The target is a bacterial transposase-like protein.

Target sequence: MYQTAYHVVWCPKYRRRILTGDVAQTLGSLLAEICAERGYAVLTKEIQPDHIHLFLSFPPSESIANVVRVLKGATARKLFVAHPELKQTLWDGHLWSPSYYVGTAGNVSAEIIRKYIERTEHIKGRR

Starting minibinder sequence: DAEVERRLIALAFELMDEFDDAIDEAEERGELPVRSPLVRRVAVRANRRFRRFYRENGIGDEPFLTFLDPRATDEEQEAFVRSVQ

The predicted pose of the binder on its target:
């Protein structure tokens, strides 16, 4: 049904708990915008104060390393512009830690991703 | 399994901390992290732990932990990723 999906996790530099309130809302909007522009499918996203989960798929001509580079680079630049107060805690100009986790999901894993989306929708409904 | 997912995420953060510390140490020494033997050793060990966690919990996919070195060429970045998988 879908191309290979990736579970990607990364964090702010120094694991600062900055992804809250308006910052989290801006980040979510930026991820959706960049992914739509680039043709990446965001299957789910979850933003926590100190990390982000993405379930993504993208064209086979792209590599996961390049997709992560695009997302981290563009979101870092645009978040600092929208929320210049972040430079008070991240004064060296690095929003994101350089490391990231990747898990792959094959065709069998599509059912697991669907169940994860159903759980996320239930949690969202409680808000 | 929700408990397995929570343990996987906790393991990922532990290993990311170790990885980031190694990257910082390489940069303090003036080394390109993608070429640092320390960074590679830490990454290989971390990925071995991920693979073991997957096997012990019956997860069929092959995870990996890596990083972006903004100074590395695409070829250097790809070579690093291959070397730690």
């Amino acid at each position: 049904m879908y191309q290979t999906a990736y579970h990607v996790v990364w964090c702010p530099k120094y694991r600062r708990r900055i992804l809250t309130g308006d910052v989290a809302q801006t980040l979510g909007s930026l991820l959706a915008e960049i992914c739509a522009e680039r043709g990446y499918a965001v299957l789910t996203k979850e933003i926590q104060p100190d990390h982000i989960h993405l379930f993504l798929s993208f064209p086979p001509s792209e590599s996961i390393a390049n997709v992560v580079r695009v997302l981290k680079g563009a979101t870092a630049r645009k978040l600092f512009v929208a929320h210049p107060e972040l430079k008070q805690t991240l004064w060296d100009g690095h929003l994101w830690s350089p490391s990231y986790y990747v898990g792959t999901a094959g065709n069998v894993s599509a059912e697991i991703i669907r169940k994860y989306i159903e759980r996320t929708e239930h949690i969202k409904g409680r808000r | 399994d929700a408990e397995v997912e929570r343990r996987l995420i906790a393991l990922a953060f532990e290993l990311m901390d170790e990885f980031d510390d190694a990257i910082d140490e390489a940069e303090e020494r003036g080394e390109l992290p993608v070429r640092s033997p320390l960074v590679r050793r830490v990454a290989v060990r971390a990925n071995r732990r991920f693979r073991r966690f997957y096997r012990e919990n019956g997860i069929g996919d092959e995870p990996f932990l890596t990083f972006l070195d903004p100074r590395a060429t695409d070829e250097e970045q790809e070579a690093f990723v291959r070397s730690v998988q």

All structures and outcomes described here are computed predictions, and none has been measured in an experiment.

The first candidate swaps F13->Y in the binder's first helix, where the phenylalanine rests against target V9, C11 and H51. Computed binding is about unchanged, so the starting design remains the current lead. The tyrosine keeps C11 and H51 and forms a hydrogen bond to H51, but loses V9. The polar gain may simply offset the lost nonpolar contact.

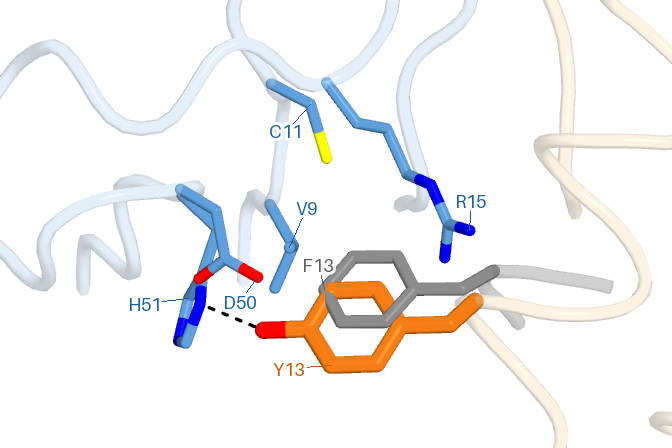
F13->Y, with the old side chain in gray, the new one in orange, and target V9, C11, R15, D50 and H51 in blue. Only one of the repeated predictions is pictured each time, with dashes for its possible hydrogen bonds; the text follows the consensus of the predictions, so the two can differ.

Next is F67->R in the binder's strand, replacing a ring that lies against target P98 and S99. Computed binding goes down, and F67 stays. The arginine cannot be placed reliably, so its contacts are unknown. A flexible, charged side chain is probably a poor substitute for an aromatic face against proline.

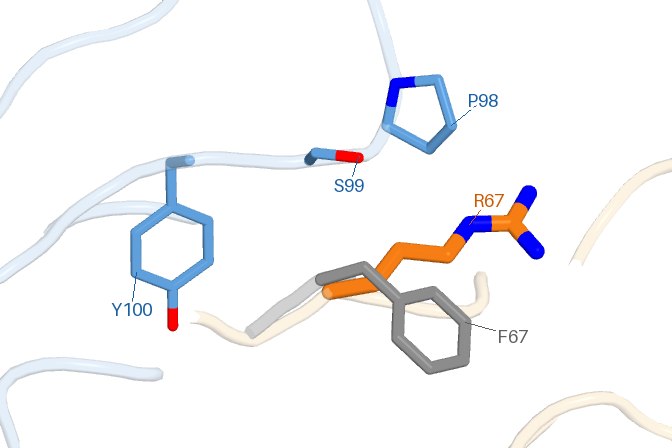
F67->R beside target P98, S99 and Y100.

In the same strand, L65->D replaces a leucine that contacts target Y100 and Y101. Computed binding holds level, and the swap is not kept. The aspartate retains only Y101, while binder M16 picks up target S99. That a charge is tolerated here suggests the leucine's hydrophobic contact contributes little.

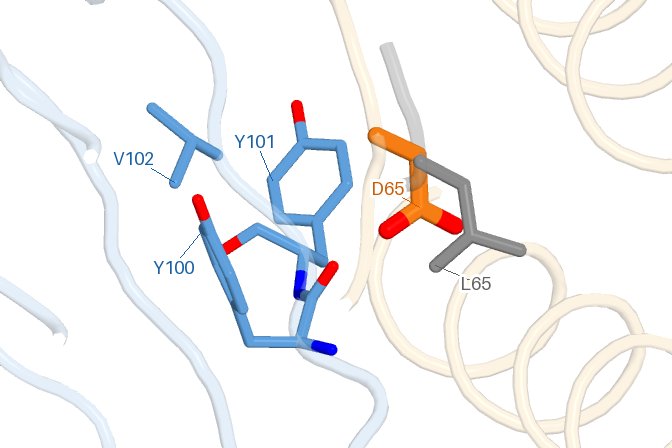
L65->D with target Y100, Y101 and V102.

L65->A trims that same leucine, beside target Y100 and Y101, to a methyl group. Again computed binding shows no real change, and the current lead stands. The alanine only grazes the tyrosines, and binder F19 gains contact with target S99. Side-chain bulk appears dispensable at this position.

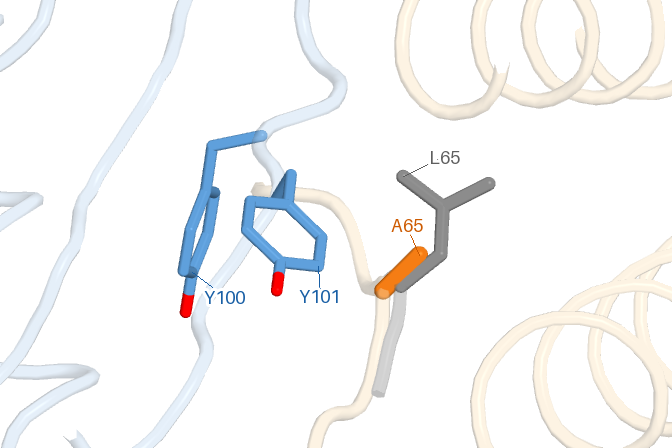
L65->A next to target Y100 and Y101.

The neighbouring swap, T66->W, alters a binder residue that leans on target Y100 and shares a backbone hydrogen bond with it. Computed binding stays about where it was, so T66 remains. The tryptophan preserves both interactions and reaches target A65. Binder M16 and F19 also meet target S99, and binder D20 meets target P98. These additions bring no evident benefit, perhaps because position 66 works mainly through its backbone.

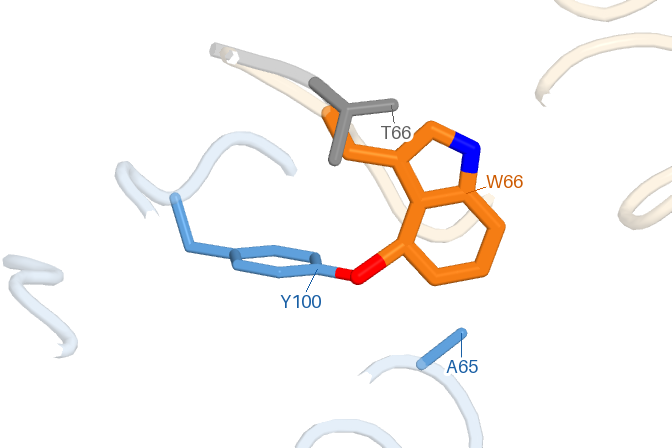
T66->W with target A65 and Y100.

Back in the first helix, F13->L replaces the ring that sits against target V9, C11 and H51. Computed binding goes up, and this candidate becomes the current lead. The leucine keeps H51 and trades V9 and C11 for target R15. Elsewhere, binder M16 gains target W10, binder F19 gains target S99, and binder D61 forms a hydrogen bond to target T104, while the salt bridge from binder D74 to target R69 is lost. A smaller, branched hydrophobic side chain may let the helix settle better than either aromatic ring does.

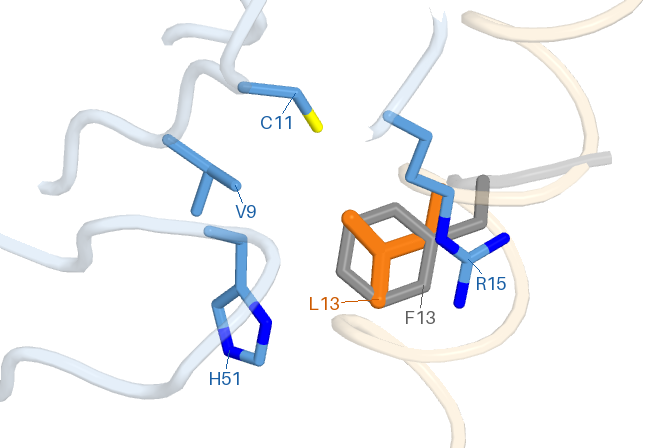
F13->L among target V9, C11, R15 and H51.

The next candidate combines I23->G and D61->M. In the binder's first helix I23 touches target P98, and in a loop D61 contacts and hydrogen-bonds to target T104. The pair sends computed binding down, and neither swap is kept. Glycine makes no lasting target contact, and methionine lies against target T104 and A105 without the hydrogen bond. Lost packing, glycine's tendency to loosen a helix, or the altered loop could each contribute, and this candidate does not separate them.

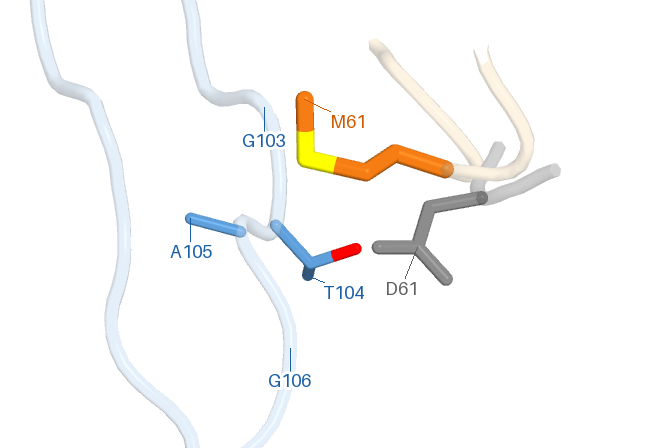
D61->M near target G103, T104, A105 and G106.

D20->I replaces a first-helix aspartate that hydrogen-bonds to target S97 and S99. Computed binding goes down sharply, and D20 stays. The binder shifts on the target, with the isoleucine now against target C11, R15 and H51. Binder M16 exchanges target W10 for Y101, binder L8 loses target Y101, and binder F19 loses target S99. The carboxylate likely holds the helix in register through the serines, which a hydrocarbon side chain cannot do.

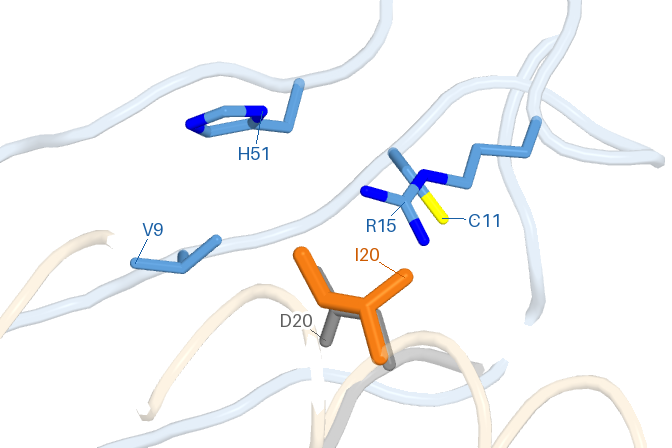
D20->I, with the old binder laid onto the new pose, beside target V9, C11, R15 and H51.

T66->Q returns to the strand threonine that contacts target Y100 and pairs with its backbone. There is little movement in computed binding, and the current lead is retained. Glutamine maintains both interactions, and binder D74 regains its salt bridge to target R69. As with tryptophan, the result fits a position where the backbone matters more than the side chain.

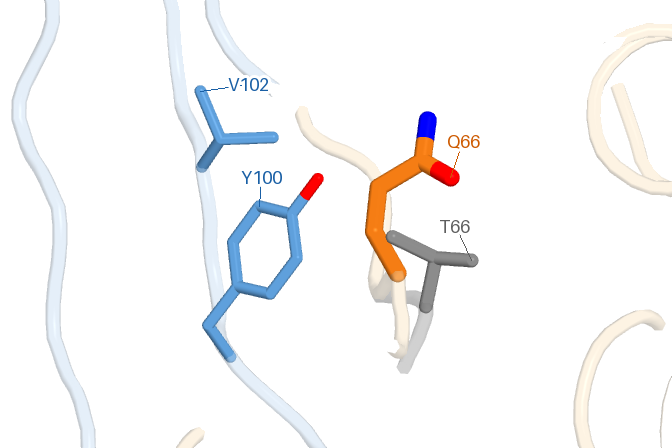
T66->Q alongside target Y100 and V102.

M16->Y changes a first-helix methionine nestled against target V9 and W10. Computed binding drops a long way, and the swap is discarded. The tyrosine touches target V9, W10, C11, Y100 and Y101 and hydrogen-bonds to the backbones of V9 and Y101. The salt bridge from binder D74 to target R69 also returns. These richer contacts do not explain the loss. One possibility is that a rigid ring with a polar tip is costly to bury where flexible methionine fits easily.

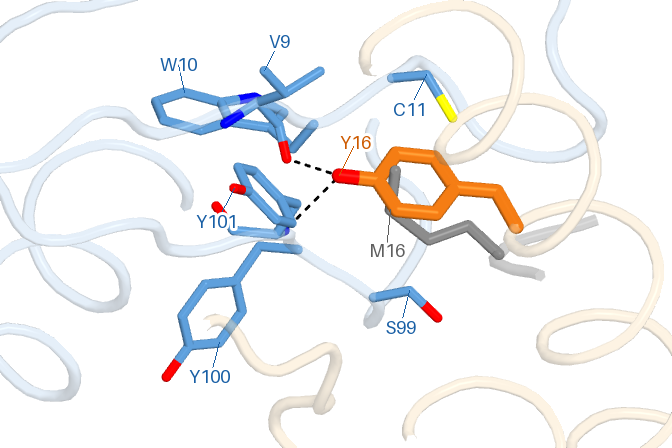
M16->Y amid target V9, W10, C11, S99, Y100 and Y101.

L65->M revisits the strand leucine, which touches target Y101 in the current lead. Computed binding is essentially the same, so L65 remains. Methionine also rests on Y101, and binder M16 gains contact with that tyrosine. Together with the aspartate and alanine results, this suggests a permissive position.

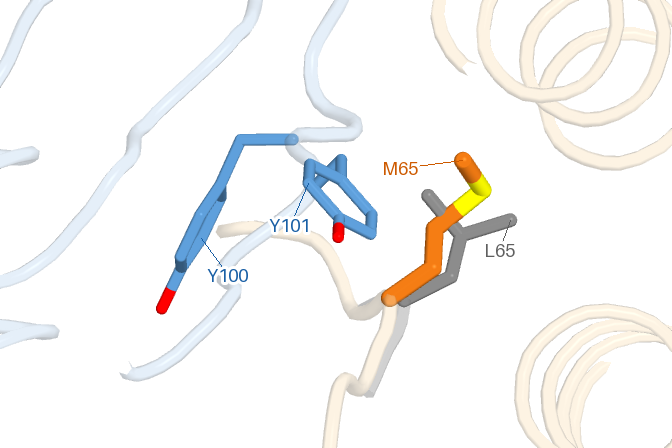
L65->M by target Y100 and Y101.

One residue earlier, F64->L replaces a phenylalanine that lies against target V102 and shares a backbone hydrogen bond with it. Computed binding goes up by a large margin, making this the current lead. The leucine has the same partner and the same hydrogen bond, so the contacts do not account for the gain. A more compact side chain may fit more comfortably where the strands pair.

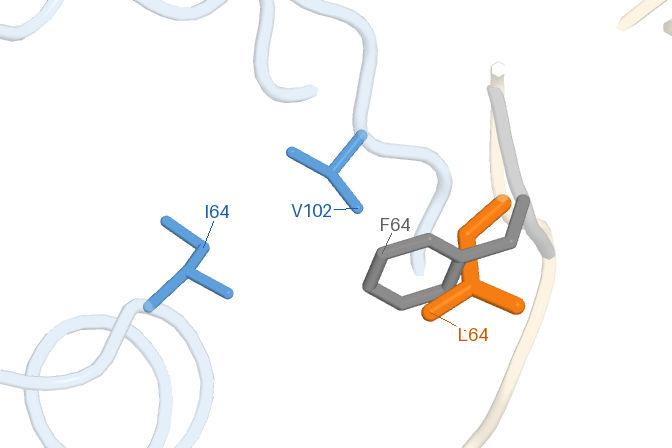
Binder F64->L with target I64 and V102.

I23->Q and D24->N come together in the first helix, where the isoleucine touches target P98 and the aspartate forms a salt bridge with target K13. Computed binding holds steady, and neither swap is carried forward. The glutamine hydrogen-bonds to target S99, while the asparagine only brushes K13. The new hydrogen bond may compensate for the losses, or the old contacts may be modest contributors.

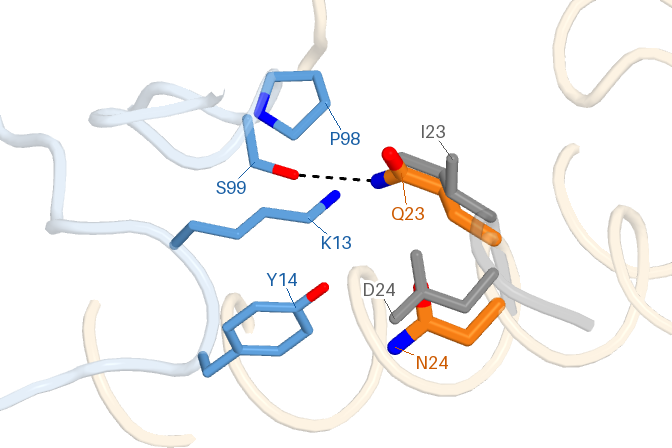
I23->Q and D24->N near target K13, Y14, P98 and S99.

Another candidate pairs F50->L with D61->G. F50, in the binder's second helix, contacts target Y101, and the loop residue D61 touches and hydrogen-bonds to target T104. Computed binding goes up, and both swaps enter the current lead. Leucine still meets Y101, whereas glycine hardly reaches T104. Binder M16 loses target S99, and binder P63 loses target Y101. The thinner contacts offer no direct explanation. An easier fit at Y101 or a more flexible loop might help, but neither swap can be credited alone.

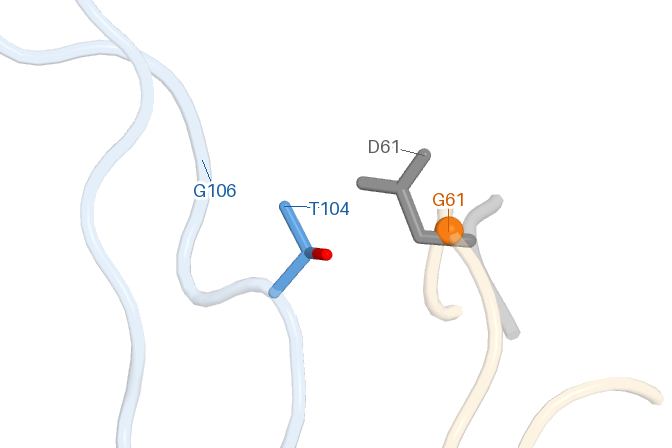
D61->G beside target T104 and G106.

L13->D and M16->I alter successive turns of the first helix. The leucine contacts target R15 and H51, and the methionine contacts target V9, W10 and Y100. With both swaps computed binding goes down, and the current lead is unchanged. Aspartate keeps only H51 and forms no salt bridge with R15. Isoleucine touches target V9 and C11 but loses W10 and Y100. A charge at a packing position, the shorter reach of isoleucine, or both may be responsible.

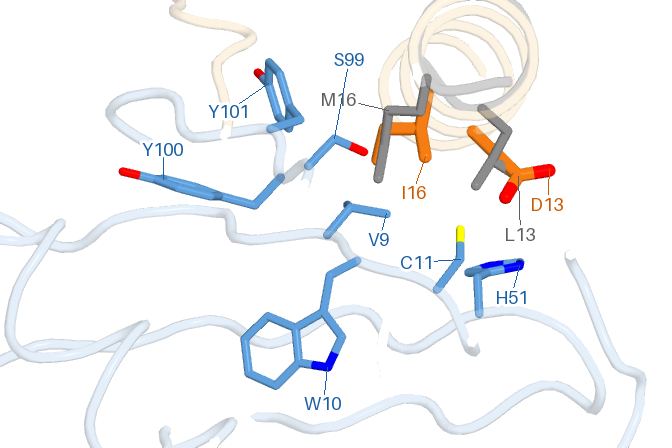
L13->D and M16->I with target V9, W10, C11, H51, Y100 and Y101.

I9->T comes with L32->N. Binder I9, in the first helix, rests on target H51 and H53, while L32 sits in a loop with no persistent target contact. Computed binding is about level, and the swaps are not adopted. Threonine keeps H51 but loses H53, and asparagine likewise finds no stable partner on the target. The contact between position 9 and H53 seems to matter little.

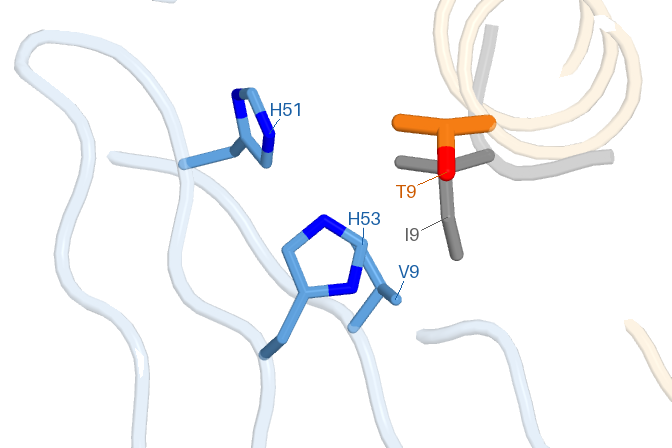
Binder I9->T near target V9, H51 and H53.

The best design of the series carries F13->L, F50->L, D61->G and F64->L. Its computed binding is far above that of the start, and its interface is predicted with confidence.

Final sequence: DAEVERRLIALALELMDEFDDAIDEAEERGELPVRSPLVRRVAVRANRRLRRFYRENGIGGEPLLTFLDPRATDEEQEAFVRSVQ

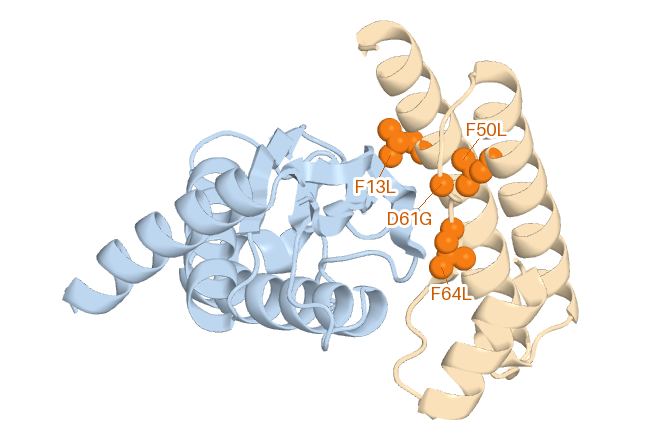
The whole final complex, with the target in pale blue, the binder in pale orange, and side chains that differ from the start as orange spheres.

Against this target, the predictions favor a binder that pairs a strand with the target's backbone and lays a helix alongside. Binder positions 64, 66 and 68 make backbone hydrogen bonds to target V102, Y100 and P98, respectively. Along that stretch, leucine is strongly preferred to phenylalanine at 64, and phenylalanine is preferred to arginine at 67, against target P98 and S99. Positions 65 and 66 accept varied side chains without a clear gain.

In the binder's first helix, the predictions favor aspartate at 20 for hydrogen bonds to target S97 and S99, flexible methionine at 16 against target V9, W10 and Y100, and leucine over an aromatic ring at 13, beside target R15 and H51. Elsewhere in the binder, leucine at 50 and glycine at 61 are favored as a pair. The swaps most worth avoiding are D20->I and M16->Y, followed by F67->R and the combinations of I23->G with D61->M and L13->D with M16->I. Overall, predicted binding appears to depend more on side chains that fit and on preserving the polar anchor at position 20 than on adding contacts.